# Designing a minibinder against a DUF2241 domain-containing protein

The target is a DUF2241 domain-containing protein from Actinomycetaceae.

Target sequence: MLSDSIYVMTETHALDQILATLDPTNAGEYVFAIVDEVPAGTHPFAVIRDEDKLTAVLPVDEAEAAGLPTEKRYAHIFLGLQADLDSIGITATIAQILSARSIAANPIACARHDHFFVQADRAQEAAALIADLGKNARGWLPNA

Starting binder sequence: SEARRRAIRQMAALVRHARRLSGPDLNEIQRILLRNKLIIVLREYGFPDEADRVQAMSNEEFERYLDEVLEAARRQ

In silico complex, binder last:
């Protein structure tokens, strides 16, 4: 019983501990541009080889200056949390919360931080849902 | 059967804690978080088929499952 309780608490604790550090902020608007090469003078958030093309995640103003389409805009929701790329359940839980409100989740996992991109006109609602998830996760921690 | 009893005790503890935090009516976020925790317990104690069923439950089925877990724990 003691070892079972410690083991299960540790696993669910790890998820709660990570989710409790959620501090979502809107870090600007971006487009997911399809390009043959990264436009000169731009500072992409990410460049991803997608078969024969690149996806360049660009600030809207840089995409406009480069003559790229900017009609589909996405808000960068910076989560603040640090999660190992091997962590289980973080991205899935956030995506489930957003999906329950019909918000498409576009995660980009990085070595230190996870990032979400959501349709720009849903940014405030998405950030609020993610903040509420963090609040609920904090409630599970022993000192809450 | 011992693993089963331990899983039920752990799940019941999680259900009671969730209800202390939110009252008897879980909101959507609380339900998702609790469901994922119960799935972790079931897989860790060796009940992957039940974990899969819990994953697939409707919200109404899941609420009934929570009551069943509490009742099973009480009978132990």
């Amino acid at each position: 019983m003691l070892s079972d309780s410690i083991y299960v608490m540790t696993e669910t604790h790890a998820l709660d501990q990570i989710l409790a550090t959620l501090d979502p902020t809107n870090a600007g608007e971006y487009v997911f541009a399809i390009v043959d090469e990264v436009p000169a003078g731009t500072h992409p958030f990410a460049v991803i080889r997608d078969e024969d093309k690149l996806t360049a995640v660009l600030p809207v103003d840089e995409a406009e200056a480069a003559g790229l389409p900017t009609e589909k805009r996405y808000a960068h929701i910076f989560l603040g949390l640090q999660a190992d790329l091997d962590s289980i359940g973080i991205t899935a839980t956030i995506a489930q919360i957003l999906s329950a409100r019909s918000i498409a989740a576009n995660p980009i996992a990085c070595a230190r931080h996870d990032h979400f991109f959501v349709q720009a006109d849903r940014a405030q609602e998405a950030a609020a849902l993610i903040a509420d998830l963090g609040k609920n996760a904090r409630g599970w921690l022993p000192n809450a | 059967s011992e693993a089963r009893r331990r899983a039920i005790r752990q799940m019941a503890a999680l259900v009671r804690h969730a209800r202390r935090l939110s009252g008897p009516d879980l909101n959507e976020i609380q339900r998702i978080l609790l469901r994922n925790k119960l799935i972790i317990v079931l897989r860790e104690y060796g009940f992957p088929d039940e974990a899969d069923r819990v994953q697939a439950m409707s919200n109404e089925e899941f609420e009934r499952y929570l009551d069943e877990v509490l009742e099973a724990a009480r009978r132990q």

Every structure and binding outcome described here comes from computation, and none from experiment.

Step 1. N36V, in the binder's second helix, is expected to enhance affinity, and the variant becomes the working design. Asparagine hydrogen-bonds to target T93 and Q96, whereas valine simply rests against T93. Elsewhere, binder L33 gains target A137 and binder Q10 loses target V8. A small nonpolar group seems to suit this site, perhaps because burying an amide costs more than its hydrogen bonds repay.

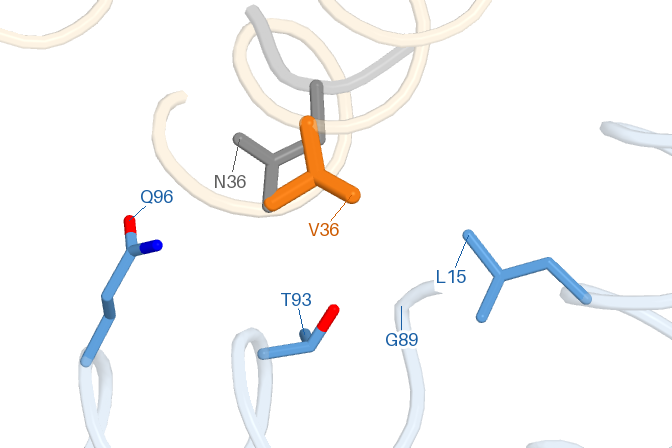
N36V near target T93 and Q96, with the old side chain gray, the new one orange and target residues blue. Dashes in these pictures mark polar contacts in a single prediction; the text follows the consensus of the predictions, so the two can differ.

Step 2. H17S in helix 1, with Q30D and E44Q in helix 2, leaves predicted affinity about the same. Serine keeps histidine's contact with target W140, and aspartate hydrogen-bonds to target N136, which glutamine only grazed. Q44 escapes the like charge of target E11 and lies against target Y7 and V8. These apparent gains bring no net benefit, and none is kept.

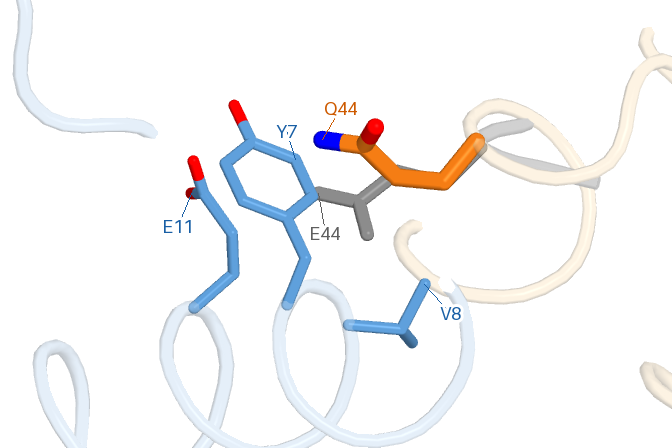
E44Q beside target Y7, V8 and E11.

Step 3. I40N, in helix 2, is expected to reduce affinity greatly and is dropped. Isoleucine lies against target T12 and the loop residue I88, but with asparagine no reliable binding arrangement emerges. This patch probably needs nonpolar cover.

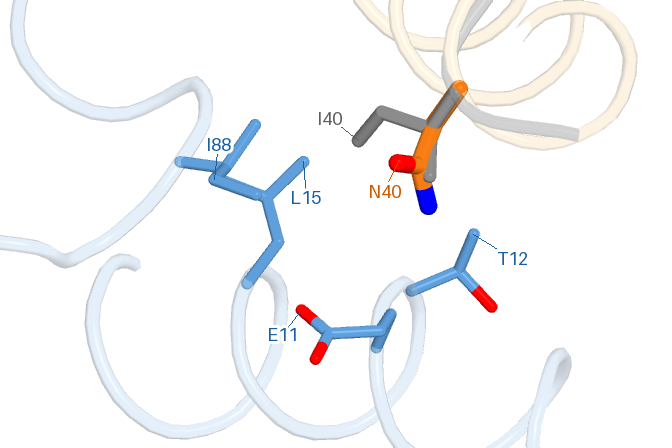
I40N overlaid on the earlier pose, near target T12, L15 and I88.

Step 4. With R6N, in helix 1, expected affinity is essentially unchanged. Neither side chain holds a steady contact with the target in this background, which may explain the indifference. Binder E44 picks up target Y7, but the working design stays as it is.

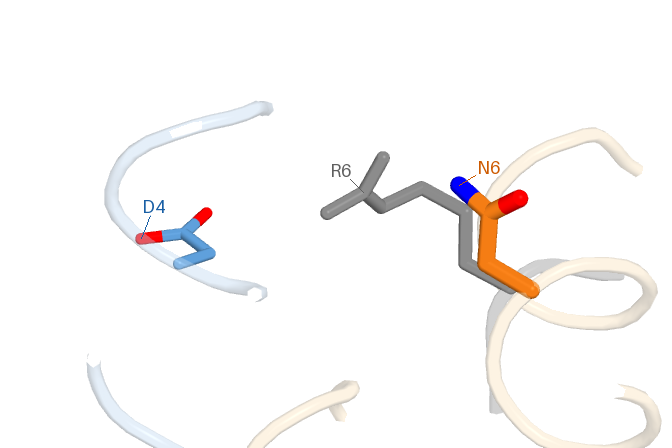
R6N near target D4.

Step 5. Together, H17Q, Q30P and I40M are expected to enhance affinity, and all are carried forward. Q17 stays on target W140, while proline sits against target N136 more fully than glutamine did. Methionine keeps target T12 and exchanges I88 for E11, offering a flexible side chain that is still nonpolar. The benefit cannot be assigned to any one substitution.

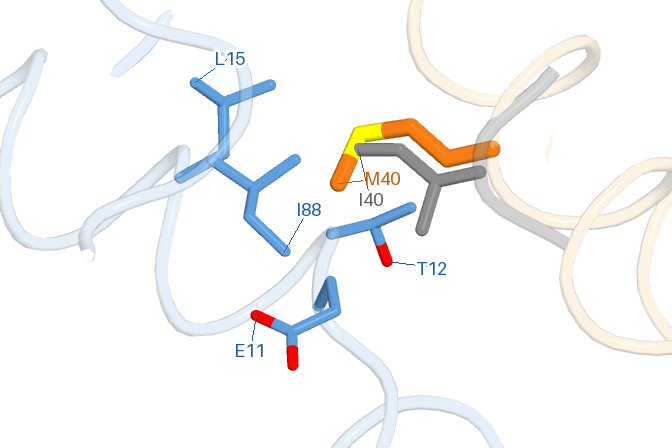
I40M among target E11, T12, L15 and I88.

Step 6. Q10I in helix 1 and V41L in helix 2 are expected to enhance affinity further, so both join the working design. Glutamine only brushed target Y7, whereas isoleucine settles against target I6. Leucine reaches the target loop residue T10, where valine had no steady partner, and binder E44 gains a hydrogen bond to the backbone of target E11. The pair plausibly helps by extending nonpolar contact.

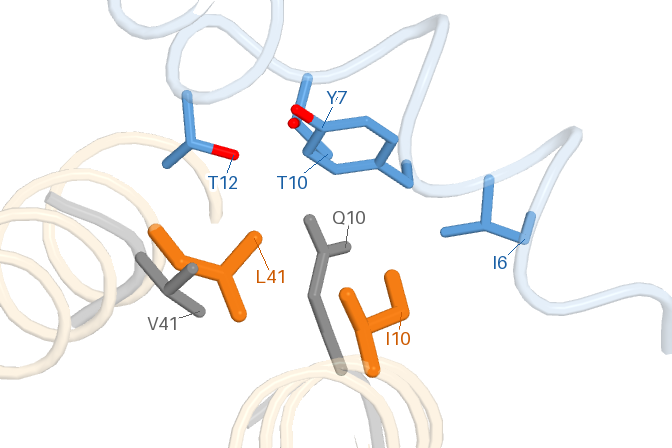
Q10I and V41L with target I6, Y7, T10 and T12.

Step 7. I32T and E44Y, both in helix 2, are expected to reduce affinity and are not kept. Threonine still meets target Q96 and I97, though with less nonpolar surface. Tyrosine leaves target E11 to hydrogen-bond with D4 and lie along Y7 and V8. Binder M40 loses target L15, and binder L41 moves from target T10 to V8. The new contacts apparently fail to offset the losses.

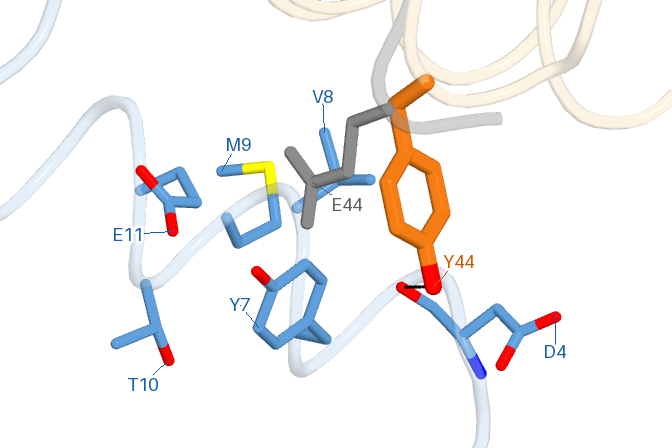
E44Y beside target D4, Y7, V8 and E11.

Step 8. Combining A13R in helix 1 with E28Q in helix 2 is expected to reduce affinity sharply, and the pair is discarded. Like alanine, R13 finds no steady partner. Q28 stays against target A100 but replaces the salt bridge to target R101 with a hydrogen bond. Losing that charge pair is a plausible cause, although binder I10, M40 and L41 also lose contacts, and a new salt bridge joins binder R6 to target D4.

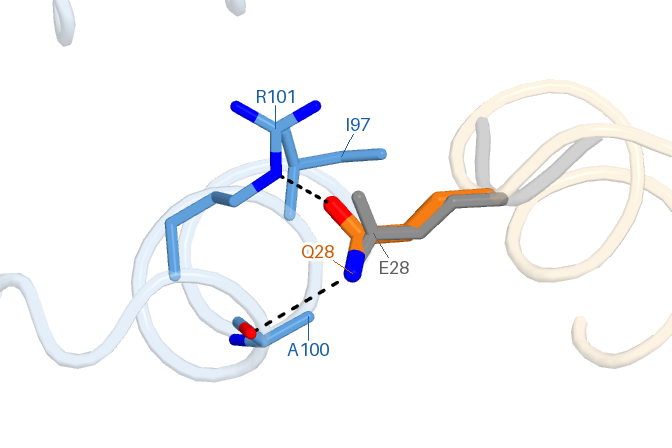
E28Q near target I97, A100 and R101.

Step 9. V36I is expected to reduce affinity greatly, so valine stays. Valine lightly touches target L15, T93 and Q96, yet one more carbon leaves the binder without a dependable pose. The space is probably too tight for isoleucine.

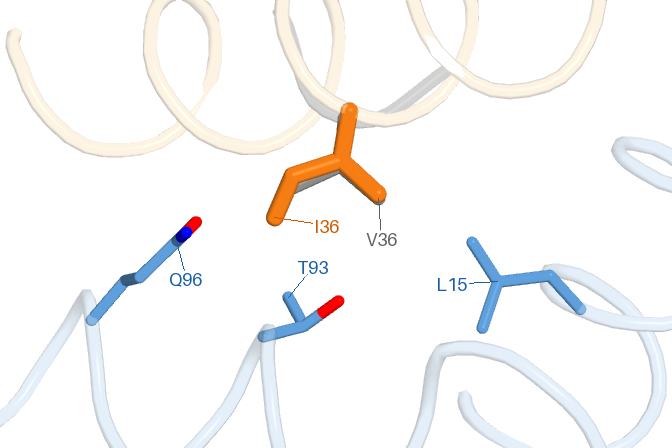
V36I overlaid on the earlier pose, near target L15, T93 and Q96.

Step 10. L14Y and L21T in helix 1, together with M40N, bring a large predicted reduction in affinity and are set aside. In the working design both leucines lie against target W140, and methionine covers target E11, T12 and L15. The variant cannot be placed reliably. Asparagine at 40 recalls step 3, but either leucine substitution could contribute.

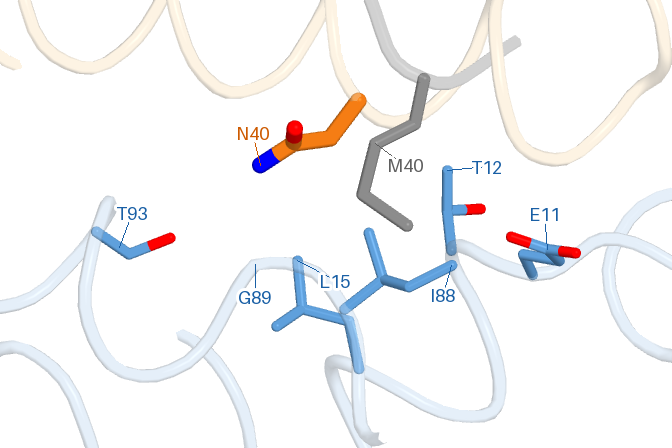
M40N overlaid on the earlier pose, near target E11, T12 and L15.

Step 11. P30Q, M40I and L41A are expected to reduce affinity substantially, and none is adopted. Q30 hydrogen-bonds to target N136 in place of proline's packing, and I40 keeps target E11 and T12 but misses L15. Alanine, seemingly too short to reach target T10, only grazes T12. Binder I10 also loses target I6.

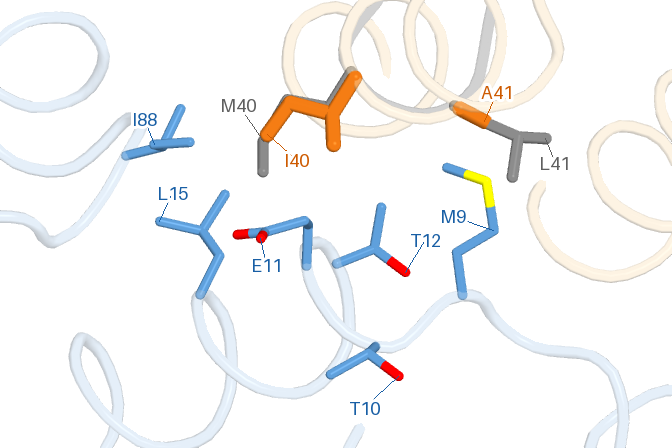
M40I and L41A with target T10, E11, T12 and L15.

Step 12. For I10F with the helix 2 substitutions L34V and L41F, expected affinity falls steeply, and the working design stands. Neither phenylalanine engages the target, so contacts with target I6 and T10 vanish, and the binder shifts position. Residue 34 has no steady contact before or after. The rings may be too bulky for sites that accept aliphatic chains.

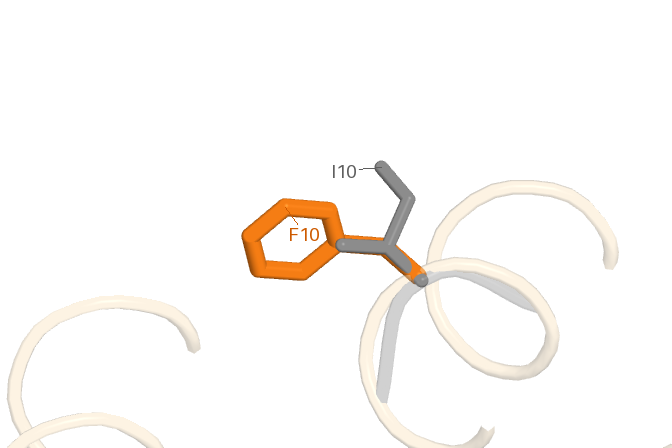
I10F with the old binder laid onto the new pose and no target residue close enough to draw.

Step 13. V36S is expected to reduce affinity and is not retained. Serine replaces valine's light contacts with a hydrogen bond to target T93, while binder S22 loses its bond to target N136 and binder L41 leaves target T10. With steps 1 and 9, this suggests that position 36 favors a side chain both small and nonpolar.

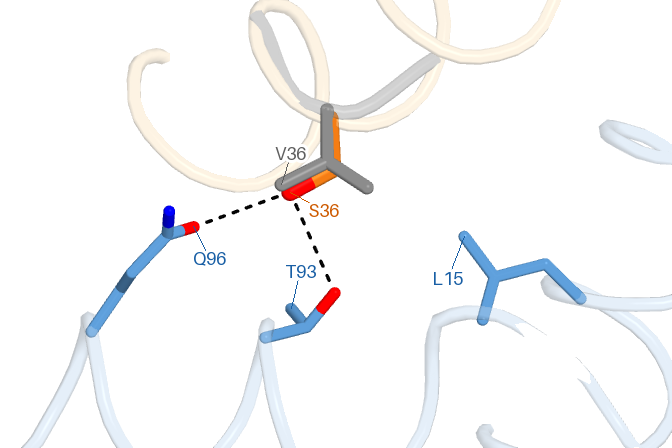
V36S beside target L15, T93 and Q96.

Step 14. The reversions P30Q and M40I are expected to reduce affinity, so proline and methionine remain. Glutamine only skims target N136, and isoleucine trades target L15 for I88. Binder S22 and L41 again lose their contacts. The penalty is milder than in step 11, which differs only by L41A, so leucine appears to outperform alanine even without a steady contact to target T10.

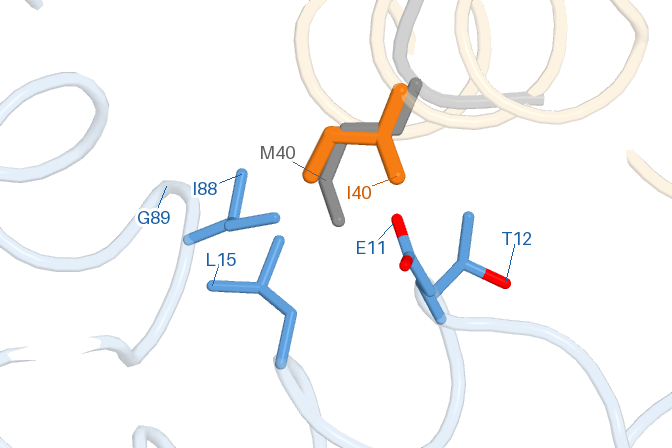
M40I among target E11, T12, L15 and I88.

Step 15. R6L, L21I and I32S together are expected to reduce affinity severely and are rejected. L21 normally lies against target G139 and W140, and binder I32 against target Q96 and I97, but this variant has no convincing pose. Altered branching at 21 or lost nonpolar bulk at 32 could be responsible, though the step separates neither from R6L.

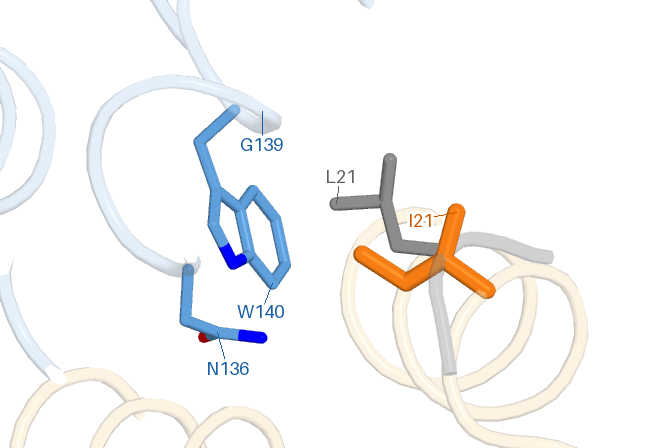
L21I overlaid on the earlier pose, near target N136, G139 and W140.

Step 16. Q17L with L33F, in helices 1 and 2 respectively, gives a large expected reduction in affinity and is dropped. Q17 touches target W140 and binder L33 fits against target L133 and A137, whereas the variant's placement is uncertain. Phenylalanine may crowd the leucine site, but Q17L is not tested separately.

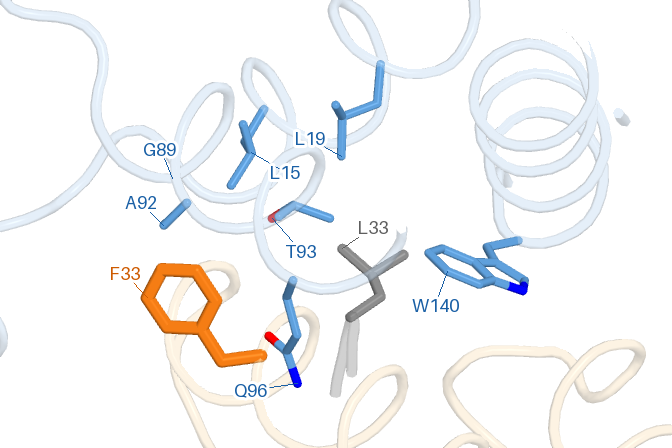
L33F with target L15, L19, T93 and W140.

Step 17. K37Y, in helix 2, is expected to reduce affinity greatly, so lysine is kept. Lysine lays its chain against target T12 and W140 and forms a salt bridge with target D16. Tyrosine yields no trustworthy pose, probably because a broad, neutral ring reproduces neither the slim shape nor the charge.

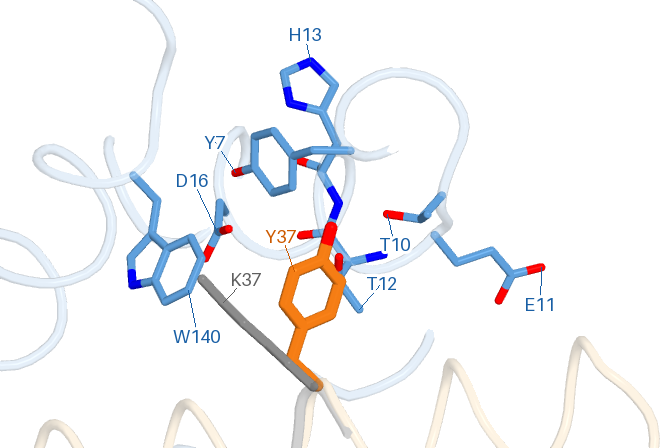
K37Y overlaid on the earlier pose, near target T12, D16 and W140.

Step 18. Pairing Q17M with P30Q is expected to reduce affinity, and neither is adopted. Methionine keeps the contact with target W140, and glutamine hydrogen-bonds to target N136 where proline packed. Binder S22, L41 and E44 lose interactions with target N136, T10 and E11, respectively. Every variant that restores Q30 fares worse, which suggests a preference for proline, although P30Q is never made alone.

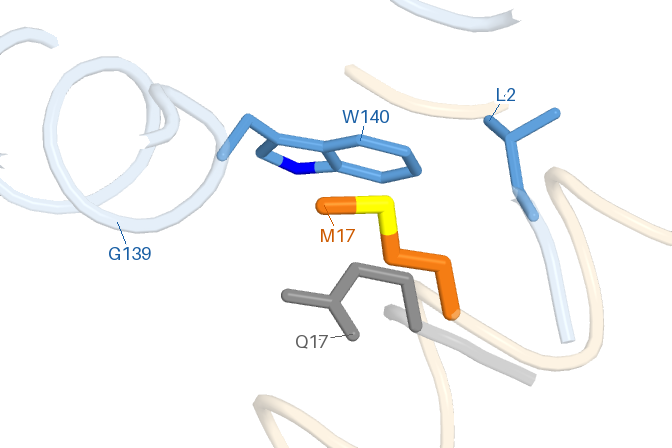
Q17M near target L2, G139 and W140.

Step 19. L14D in helix 1, with I29N and E44D in helix 2, is expected to reduce affinity sharply, and the set is discarded. L14 had touched target W140, binder I29 had covered target I97, L129, D132 and L133, and binder E44 had bonded to the backbone of target E11. No reliable pose remains. Polar groups on largely nonpolar surfaces are a likely cause, though the shorter acid at 44 may contribute.

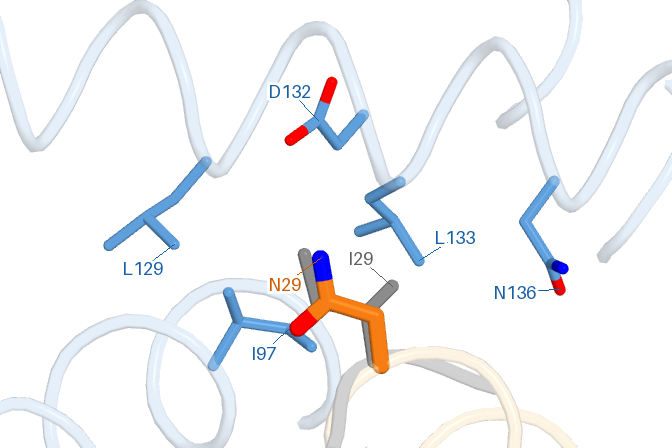
I29N overlaid on the earlier pose, near target I97, L129, D132 and L133.

The best design overall is the working design from step 6, which carries Q10I, H17Q, Q30P, N36V, I40M and V41L. Its interface is modelled with confidence, and its predicted affinity is far greater than that of the starting binder.

Final binder sequence: SEARRRAIRIMAALVRQARRLSGPDLNEIPRILLRVKLIMLLREYGFPDEADRVQAMSNEEFERYLDEVLEAARRQ

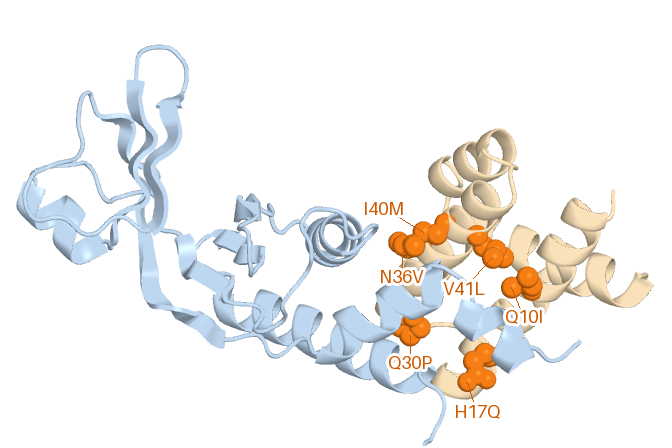
The final complex, with the target pale blue, the binder pale orange and side chains that differ from the start as orange spheres.

The predictions favor a largely aliphatic binding face spread over two helices. On helix 1, binder L14, Q17, A18 and L21 gather around target W140, while binder I10 meets target I6. On helix 2, binder I29, I32 and L33 cover the patch around target I97 and L133, and binder P30 rests on target N136. Position 36 does best with the small, nonpolar valine, and the longer chains of binder M40 and L41 reach target T10, T12 and L15.

Around this face, the favored design keeps an acid at binder position 28 for target R101, a lysine at 37 for target D16, and hydrogen bonds from binder S22 and E44 to target N136 and E11. Single substitutions argue against polar or larger residues at 36, asparagine at 40 and tyrosine at 37. Combined substitutions caution, less decisively, against aromatic rings or polar groups at the other aliphatic contacts, and against neutralizing binder E28. In these models, an added hydrogen bond seldom makes up for lost nonpolar fit.